Researcher: This site on a beta-lactamase hydrolase-like protein phosphatase-like domain-containing protein from Noviherbaspirillum mixes greasy side chains with charges of both signs. A binder has to cover the former without stranding the latter.

Target sequence: MTATVTPIDDKFCVAPQLRPEELADIARMGFRSVINNRPDGEGGAEQPQNALLESAASAAGIAYAYLPVNPRAIDQEAVDRMRKLVETLPTPILAFCRSGARSTALYRLAMEQAKGGQADV

Starting nanobody: EVQLVESGGGLVQAGGSLRLSCAASGFTISSQHMYWYRQAPGKEREWVAAIFGYGFKLYADSVKGRFTISRDNSKNTVYLQMNSLKPEDTAVYYCNVRIPGTINNEEEYWGQGTQVTVSS

Here is the predicted structure of the unmutated complex.
């Protein structure tokens, strides 16, 4: 299966739901970290469990973080946790949820906070 | 010592093409993530394209479909083919590599830049 990878900037890309067998390909593409933003159980029995994805990432040598977020309830705590992950995980990072939209929103909010209004000089 | 040297910039009419080169020394590009950035006067440096160590390519929306990043491992050189150039592509173009260093750190290296000027 070919995952659709959408770049947000030079360090961060998003994708729809990944499967465990795709993690080796993700590593070969050059991603060094994966963030899972999709809570276990959201997509029912067909959704791969976070634990299986984490195991596959470990086997592929990719850093892995689970930051599940309800798409109807993105709050400040989730944004703060996302910012910290983005600041500490090896780049480039591939984040996923059901479609990638939730991961995109989280990242953009996290990066708006991190700028602090200082970049222009 | 890691060095990156860009070349191939110049003056070109809108709609024209240029190919930029980034010759690398001090490391082997074939396993590294290589990037092109640009900076127009009075603006922040912006990402343009990337080629990852195994050949995966990414482009900023503003250049997708017009620019192509590539590399020649035998010459240790990365290229940026720029087609259908517009005046808003006018900038100094920089090559960049990020090499994994110590834990949680990357060493980042930049070239000197090459000027691209697109006239209407």
């Amino acid at each position: 299966m070919t995952a659709t990878v959408t770049p947000i900037d030079d360090k961060f890309c998003v994708a729809p739901q990944l499967r465990p067998e795709e993690l080796a390909d993700i590593a070969r593409m050059g991603f060094r970290s994966v963030i899972n933003n999709r809570p276990d159980g959201e997509g029912g029995a067909e959704q791969p469990q976070n634990a299986l994805l984490e195991s596959a990432a470990s086997a592929a040598g990719i850093a892995y973080a689970y930051l599940p977020v309800n798409p109807r309830a993105i709050d400040q705590e989730a944004v703060d946790r996302m910012r910290k992950l983005v600041e500490t995980l090896p780049t480039p990072i591939l984040a996923f949820c059901r479609s990638g939209a939730r991961s995109t929103a989280l990242y953009r909010l996290a990066m708006e906070q991190a700028k602090g209004g200082q970049a222009d000089v | 010592e890691v060095q990156l040297v860009e070349s191939g910039g110049g003056l070109v009419q809108a709609g024209g093409s240029l190919r930029l080169s980034c010759a690398a020394s001090g490391f082997t590009i074939s396993s590294q993530h290589m990037y092109w950035y640009r900076q127009a006067p009075g603006k922040e440096r912006e990402w343009v394209a990337a080629i990852f160590g195994y050949g995966f390519k990414l482009y900023a929306d503003s250049v997708k479909g017009r620019f192509t990043i590539s590399r020649d491992n035998s010459k240790n050189t990365v290229y940026l083919q720029m087609n259908s150039l517009k005046p808003e592509d006018t900038a100094v173009y920089y090559c960049n590599v990020r090499i994994p260093g110590t834990i949680n750190n990357e060493e980042e290296y930049w070239g000197q830049g090459t000027q691209v000027t697109v006239s209407s």

How do they meet?

Modeller: Every structure and outcome here comes from computation rather than measurement. Numbering is sequential along each chain, not by an antibody scheme.

In the binder's CDR2 loop, Phe52 and Phe56 cover a hydrophobic patch around target Met29 and Phe31, while Tyr54 lies against target Arg28. His33 in CDR1 hydrogen-bonds to the backbone of target Gly30. Binder Tyr35, Tyr37, Trp47 and Arg98 surround target Asp10, and Glu106 in CDR3 forms a salt bridge with target Arg32. This design is the first incumbent, the best so far, on which each mutant is built.

Researcher: What does E108S do in CDR3?

Modeller: It is predicted to bind about as well, so the incumbent stays. Neither glutamate nor serine keeps a lasting contact with the target. Elsewhere, binder Tyr35 loses touch with target Asp10, and binder Arg98 with target Lys11, at no evident cost.

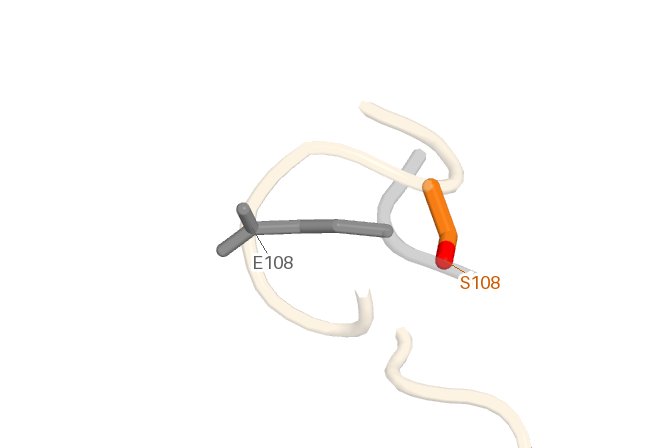
E108S, with the old side chain gray and the new one orange; target residues, blue in close-ups, are too distant to appear here. Dashes in these pictures mark polar contacts in a single prediction; the discussion ignores those that don't recur across predictions.

Researcher: And Y54W in CDR2?

Modeller: That is expected to reduce affinity, and Tyr54 remains. Both rings rest against target Arg28, so the contacts don't explain the loss.

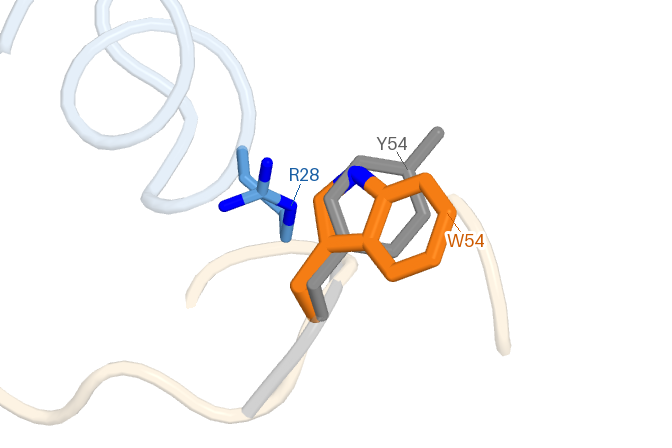
Y54W beside target Arg28.

Researcher: How does H33D/F56Y fare?

Modeller: This mutant is predicted to bind far worse, with no reliable placement on the target. Aspartate may be unable to replace the histidine's hydrogen bond to target Gly30, while tyrosine brings a hydroxyl toward the nonpolar target residues Val5, Met29 and Phe31. Either substitution could be responsible.

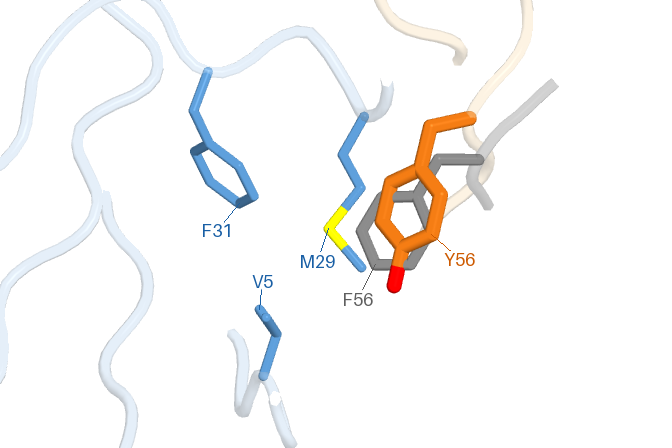
F56Y with target Val5, Met29 and Phe31.

Researcher: What about F52N/Y54L/R98T?

Modeller: Predicted binding is much weaker, and the binding geometry is uncertain. The mutant gives up the ring covering target Met29, Gly30, Phe31 and Pro92, the ring beside target Arg28, and the salt bridge to target Asp10. Those losses can't be weighed separately.

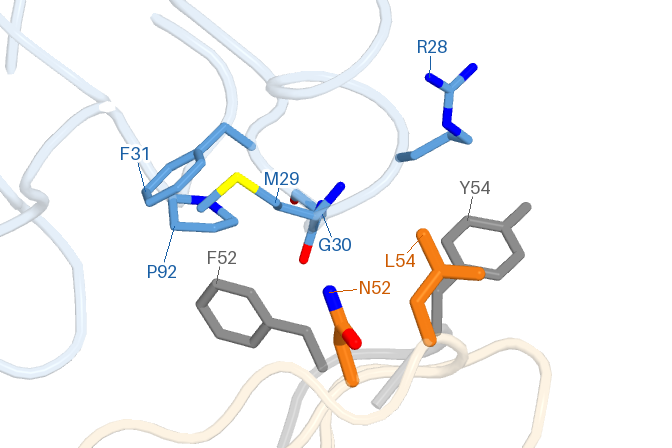
F52N/Y54L laid onto the incumbent's pose, near target Arg28, Met29, Phe31 and Pro92.

Researcher: Suppose the substitutions are F52R/F56Y.

Modeller: The pair is expected to reduce affinity sharply, and no dependable complex emerges. Both original phenylalanines touch target Met29 and Phe31. Burying arginine's charge there would plausibly be costly, though the tyrosine may contribute too.

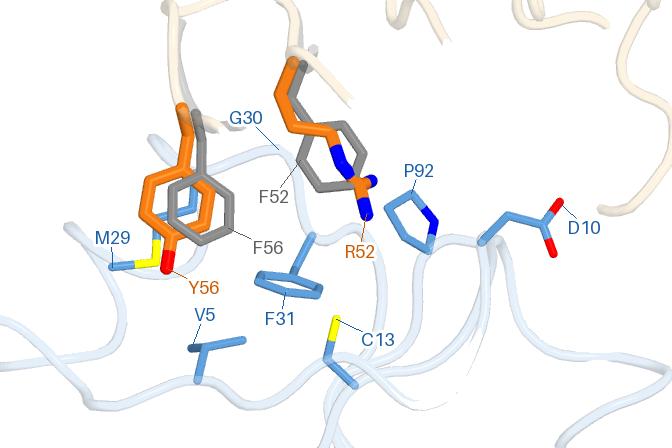
F52R/F56Y amid target residues including Asp10, Met29, Phe31 and Pro92.

Researcher: What happens with Y54D/F56N/Y59E, all in CDR2?

Modeller: It is predicted to bind far more weakly, without a settled orientation. Small polar residues replace the rings against target Arg28 and the hydrophobic patch, and glutamate replaces a tyrosine that only grazes target Pro7. Lost nonpolar coverage is a likely explanation. The starting design is still the incumbent.

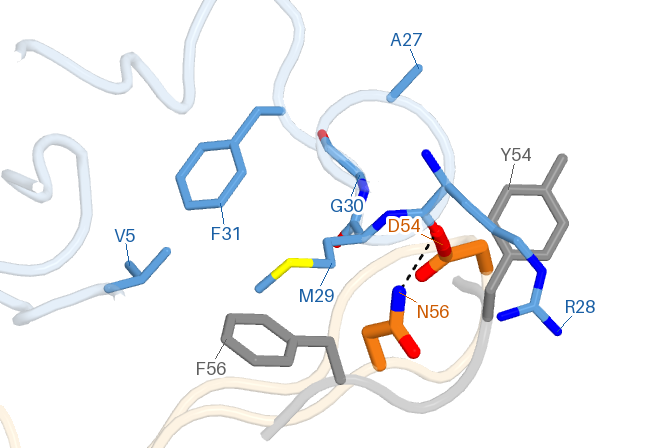
Y54D/F56N with target residues including Val5, Arg28, Met29 and Phe31.

Researcher: And Y54E/F56Y?

Modeller: This one is predicted to bind better and becomes the incumbent. Glu54 lies against target Arg28 as tyrosine did, and its negative charge may suit that neighbour, although no salt bridge appears. Tyr56 keeps target Met29 and Phe31 but loses Val5. Binder Arg98 also no longer sits near the like charge of target Lys11. Neither substitution earns the credit alone, but tyrosine at 56 can evidently be accommodated.

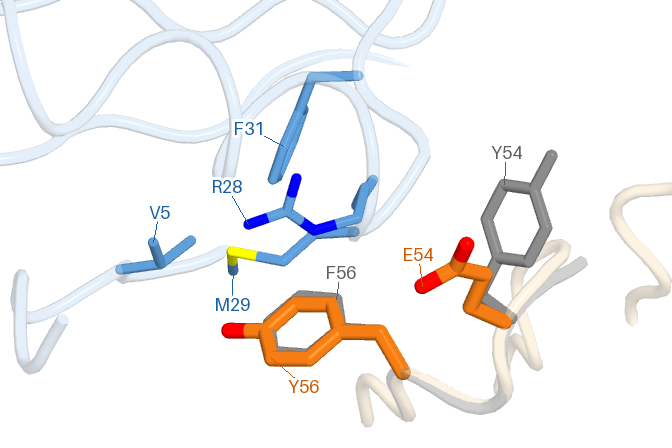
Y54E/F56Y facing target Val5, Arg28, Met29 and Phe31.

Researcher: From there, what does E54F/Y56L give?

Modeller: Much worse predicted binding, with no trustworthy arrangement of the chains. The acid beside target Arg28 disappears along with the ring against target Met29 and Phe31. Leucine is hydrophobic but may not reproduce a ring's broad, flat contact.

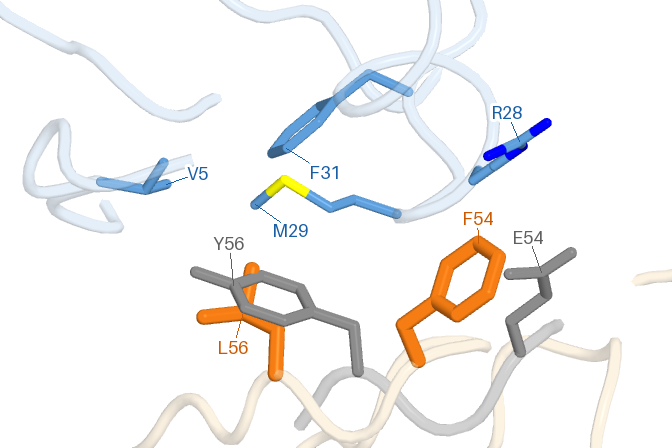
E54F/Y56L near target Val5, Arg28, Met29 and Phe31.

Researcher: What about Y56S alone?

Modeller: Serine is expected to reduce affinity greatly, and the nanobody can't be placed with confidence. This isolates position 56. Serine retains a hydroxyl, which suggests that the ring is what matters against target Met29 and Phe31.

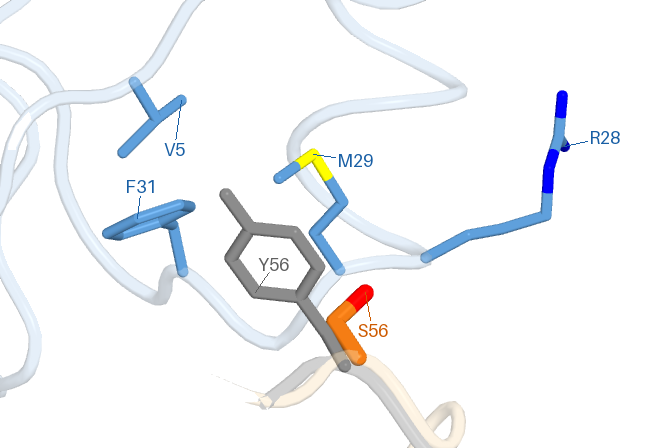
Y56S with target Val5, Arg28, Met29 and Phe31.

Researcher: How about N104R in CDR3?

Modeller: The mutant is predicted to bind more tightly, so Arg104 joins Glu54 and Tyr56 in the incumbent. Neither asparagine nor arginine touches the target consistently, leaving the gain unexplained by direct contacts.

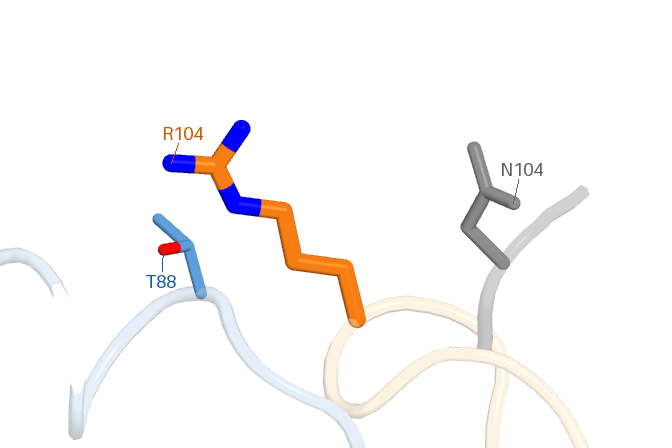
N104R near target Thr88, with the previous binder laid onto the new pose.

Researcher: What does H33M do in CDR1?

Modeller: It is predicted to bind far worse, and its position on the target becomes unclear. His33 nestles against target Gly30 and Pro92 and hydrogen-bonds to the Gly30 backbone. Methionine offers similar bulk but no ring or side-chain hydrogen-bond donor, so filling the space is probably not enough.

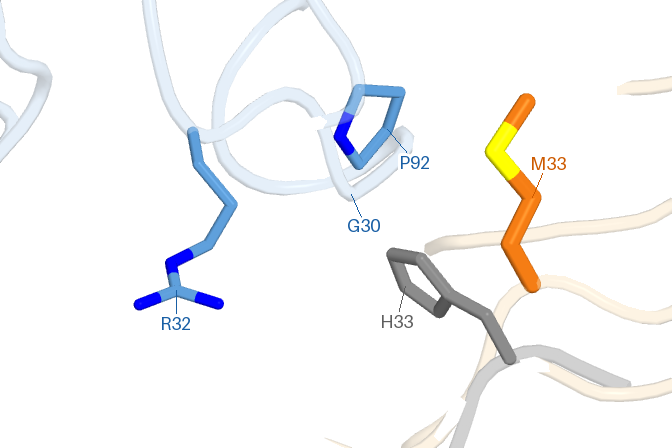
H33M beside target Gly30, Arg32 and Pro92.

Researcher: And Y56E?

Modeller: Expected affinity falls steeply, with no convincing docked structure. A carboxylate replaces the ring over target Met29 and Phe31, where little would repay the cost of stripping away its water. As with serine, the inference is that this patch favors an aromatic surface.

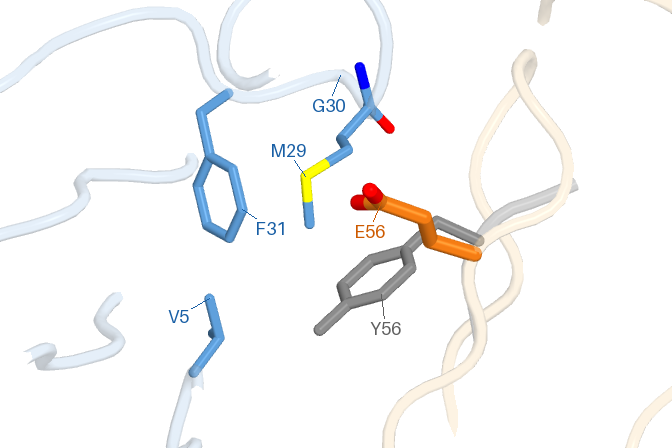
Y56E laid onto the incumbent's pose, with target Val5, Met29, Gly30 and Phe31.

Researcher: What comes of Y35L/R98W?

Modeller: The combination is predicted to bind much more weakly and has no well-defined binding mode. Both original residues engage target Asp10, Tyr35 by close contact and Arg98 by a salt bridge. Hydrophobic replacements could leave that acid covered without a countercharge.

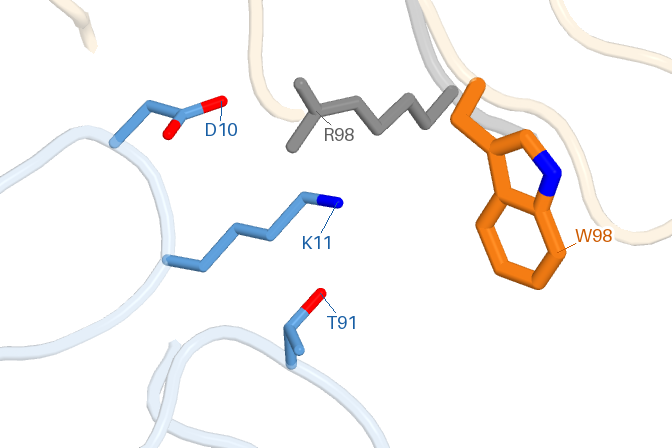
R98W laid onto the incumbent's pose, near target Asp10, Lys11 and Thr91.

Researcher: And Y35W by itself?

Modeller: It too is predicted to bind far worse. Trp35 keeps the contact with target Asp10 and even adds a hydrogen bond to its backbone, but binder Tyr56 loses target Phe31. The larger ring may shift the binder at the hydrophobic patch's expense. An extra hydrogen bond doesn't guarantee a better interface, and Tyr35 stays.

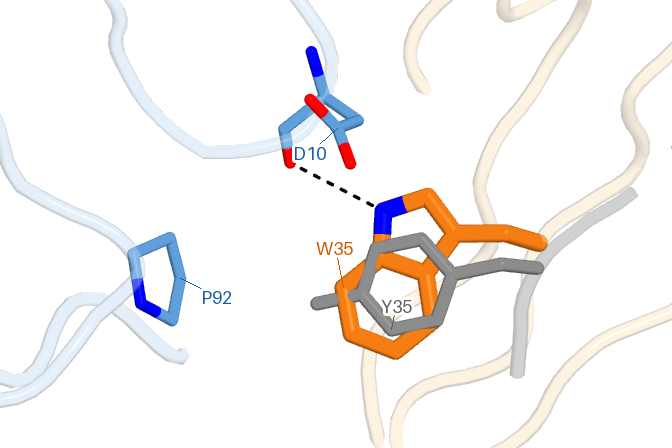
Y35W with target Asp10 and Pro92.

Researcher: How does H33E/Y56W/E106Q compare?

Modeller: It is expected to reduce affinity severely, leaving the complex unresolved. It removes the histidine bonded to target Gly30, enlarges the ring against target Met29 and Phe31, and neutralizes Glu106, which in this incumbent merely brushes target Thr91. Losing His33 might suffice, given H33M, so tryptophan at 56 can't be judged separately.

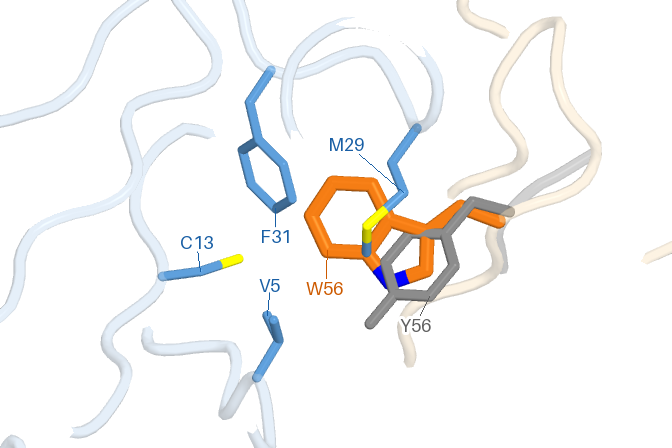
Y56W laid onto the incumbent's pose, among target Val5, Cys13, Met29 and Phe31.

Researcher: What about F52W?

Modeller: That substitution is expected to enhance affinity and is carried forward. In the incumbent, Phe52 touches target Gly30, Phe31 and Pro92. Trp52 keeps those and also reaches target Met29. Its broader ring probably covers the patch more fully, even though binder Tyr56 gives up target Phe31.

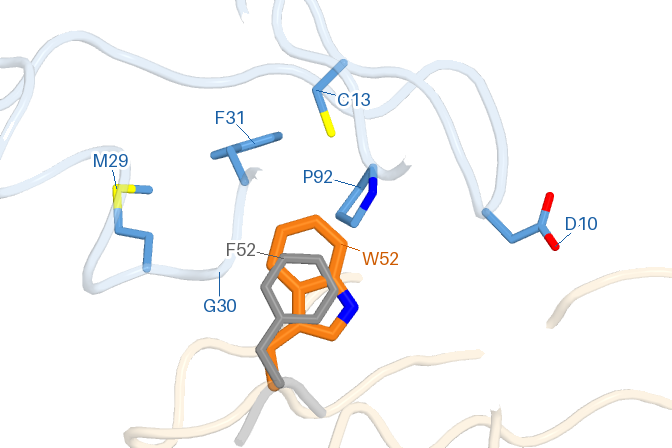
F52W among target residues including Met29, Gly30, Phe31 and Pro92.

Researcher: And H33F/E54Y/T102G on that background?

Modeller: The mutant is predicted to bind far more weakly, with no credible fit. Phenylalanine retains a ring where His33 meets target Gly30, Arg32 and Pro92, but that ring cannot supply the hydrogen bond. The acid beside target Arg28 also goes, and glycine may loosen CDR3, where Thr102 has no persistent target contact. The effects can't be separated, and none is kept.

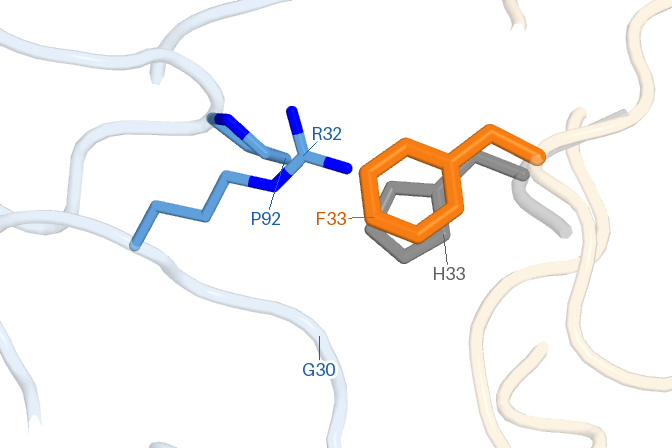
H33F facing target Gly30, Arg32 and Pro92.

Researcher: What does Y56F/L58P/I103Y do?

Modeller: It is predicted to bind better and takes over as incumbent. Where Tyr56 touches only target Met29, Phe56 also reaches Val5 and Phe31. Pro58 meets target Pro7 as leucine did, and position 103 stays out of regular contact. Binder Trp52 gains target Cys13 and loses Gly30, while Glu54 gains a backbone-to-backbone hydrogen bond with target Arg28. CDR2 seems to settle differently, perhaps through losing the hydroxyl or through proline's rigidity, but no substitution is isolated.

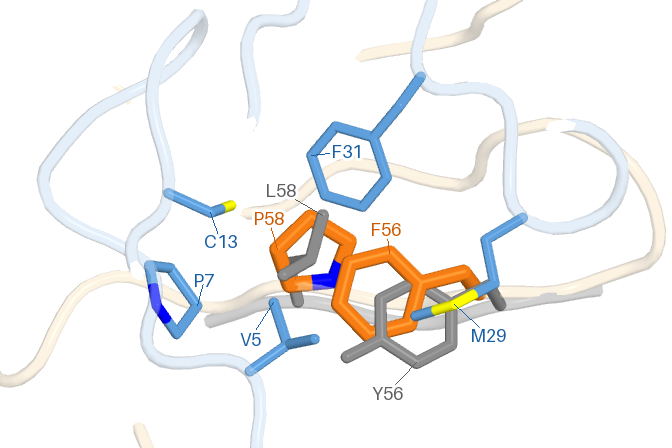
Y56F/L58P with target Val5, Pro7, Cys13, Met29 and Phe31.

Researcher: Which design is best overall?

Modeller: This last incumbent, which carries F52W/Y54E/L58P/I103Y/N104R, with position 56 back at phenylalanine. It is predicted to bind far better than the start, and its interface is modelled with confidence.

Final sequence: EVQLVESGGGLVQAGGSLRLSCAASGFTISSQHMYWYRQAPGKEREWVAAIWGEGFKPYADSVKGRFTISRDNSKNTVYLQMNSLKPEDTAVYYCNVRIPGTYRNEEEYWGQGTQVTVSS

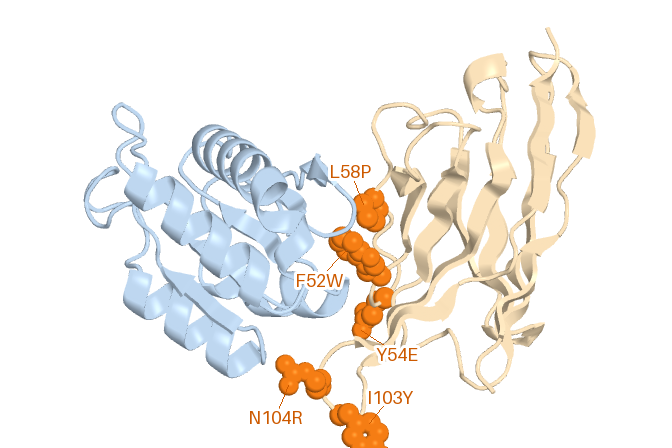
The final complex, with the target pale blue, the binder pale orange and side chains that differ from the start as orange spheres.

Researcher: So what does this target want from a binder?

Modeller: The predictions favor aromatic cover over the target patch around Met29, Phe31 and Pro92, with tryptophan at binder position 52 and phenylalanine or tyrosine at 56. They favor histidine at 33, bonded to the target's Gly30 backbone, since every mutant replacing it fares far worse.

Around that core, the preferred design complements the target's charges. Binder Glu54 lies by target Arg28, Glu106 pairs with target Arg32, and Arg98 pairs with target Asp10, supported by binder Tyr35, Tyr37 and Trp47. None of those charged residues is tested alone. Arg104 helps for unclear reasons, while Pro58 and Tyr103 are supported only in combination.

The predictions argue against small or acidic side chains at 56, tryptophan at 35 or 54 and, less directly, polar or charged residues at 52.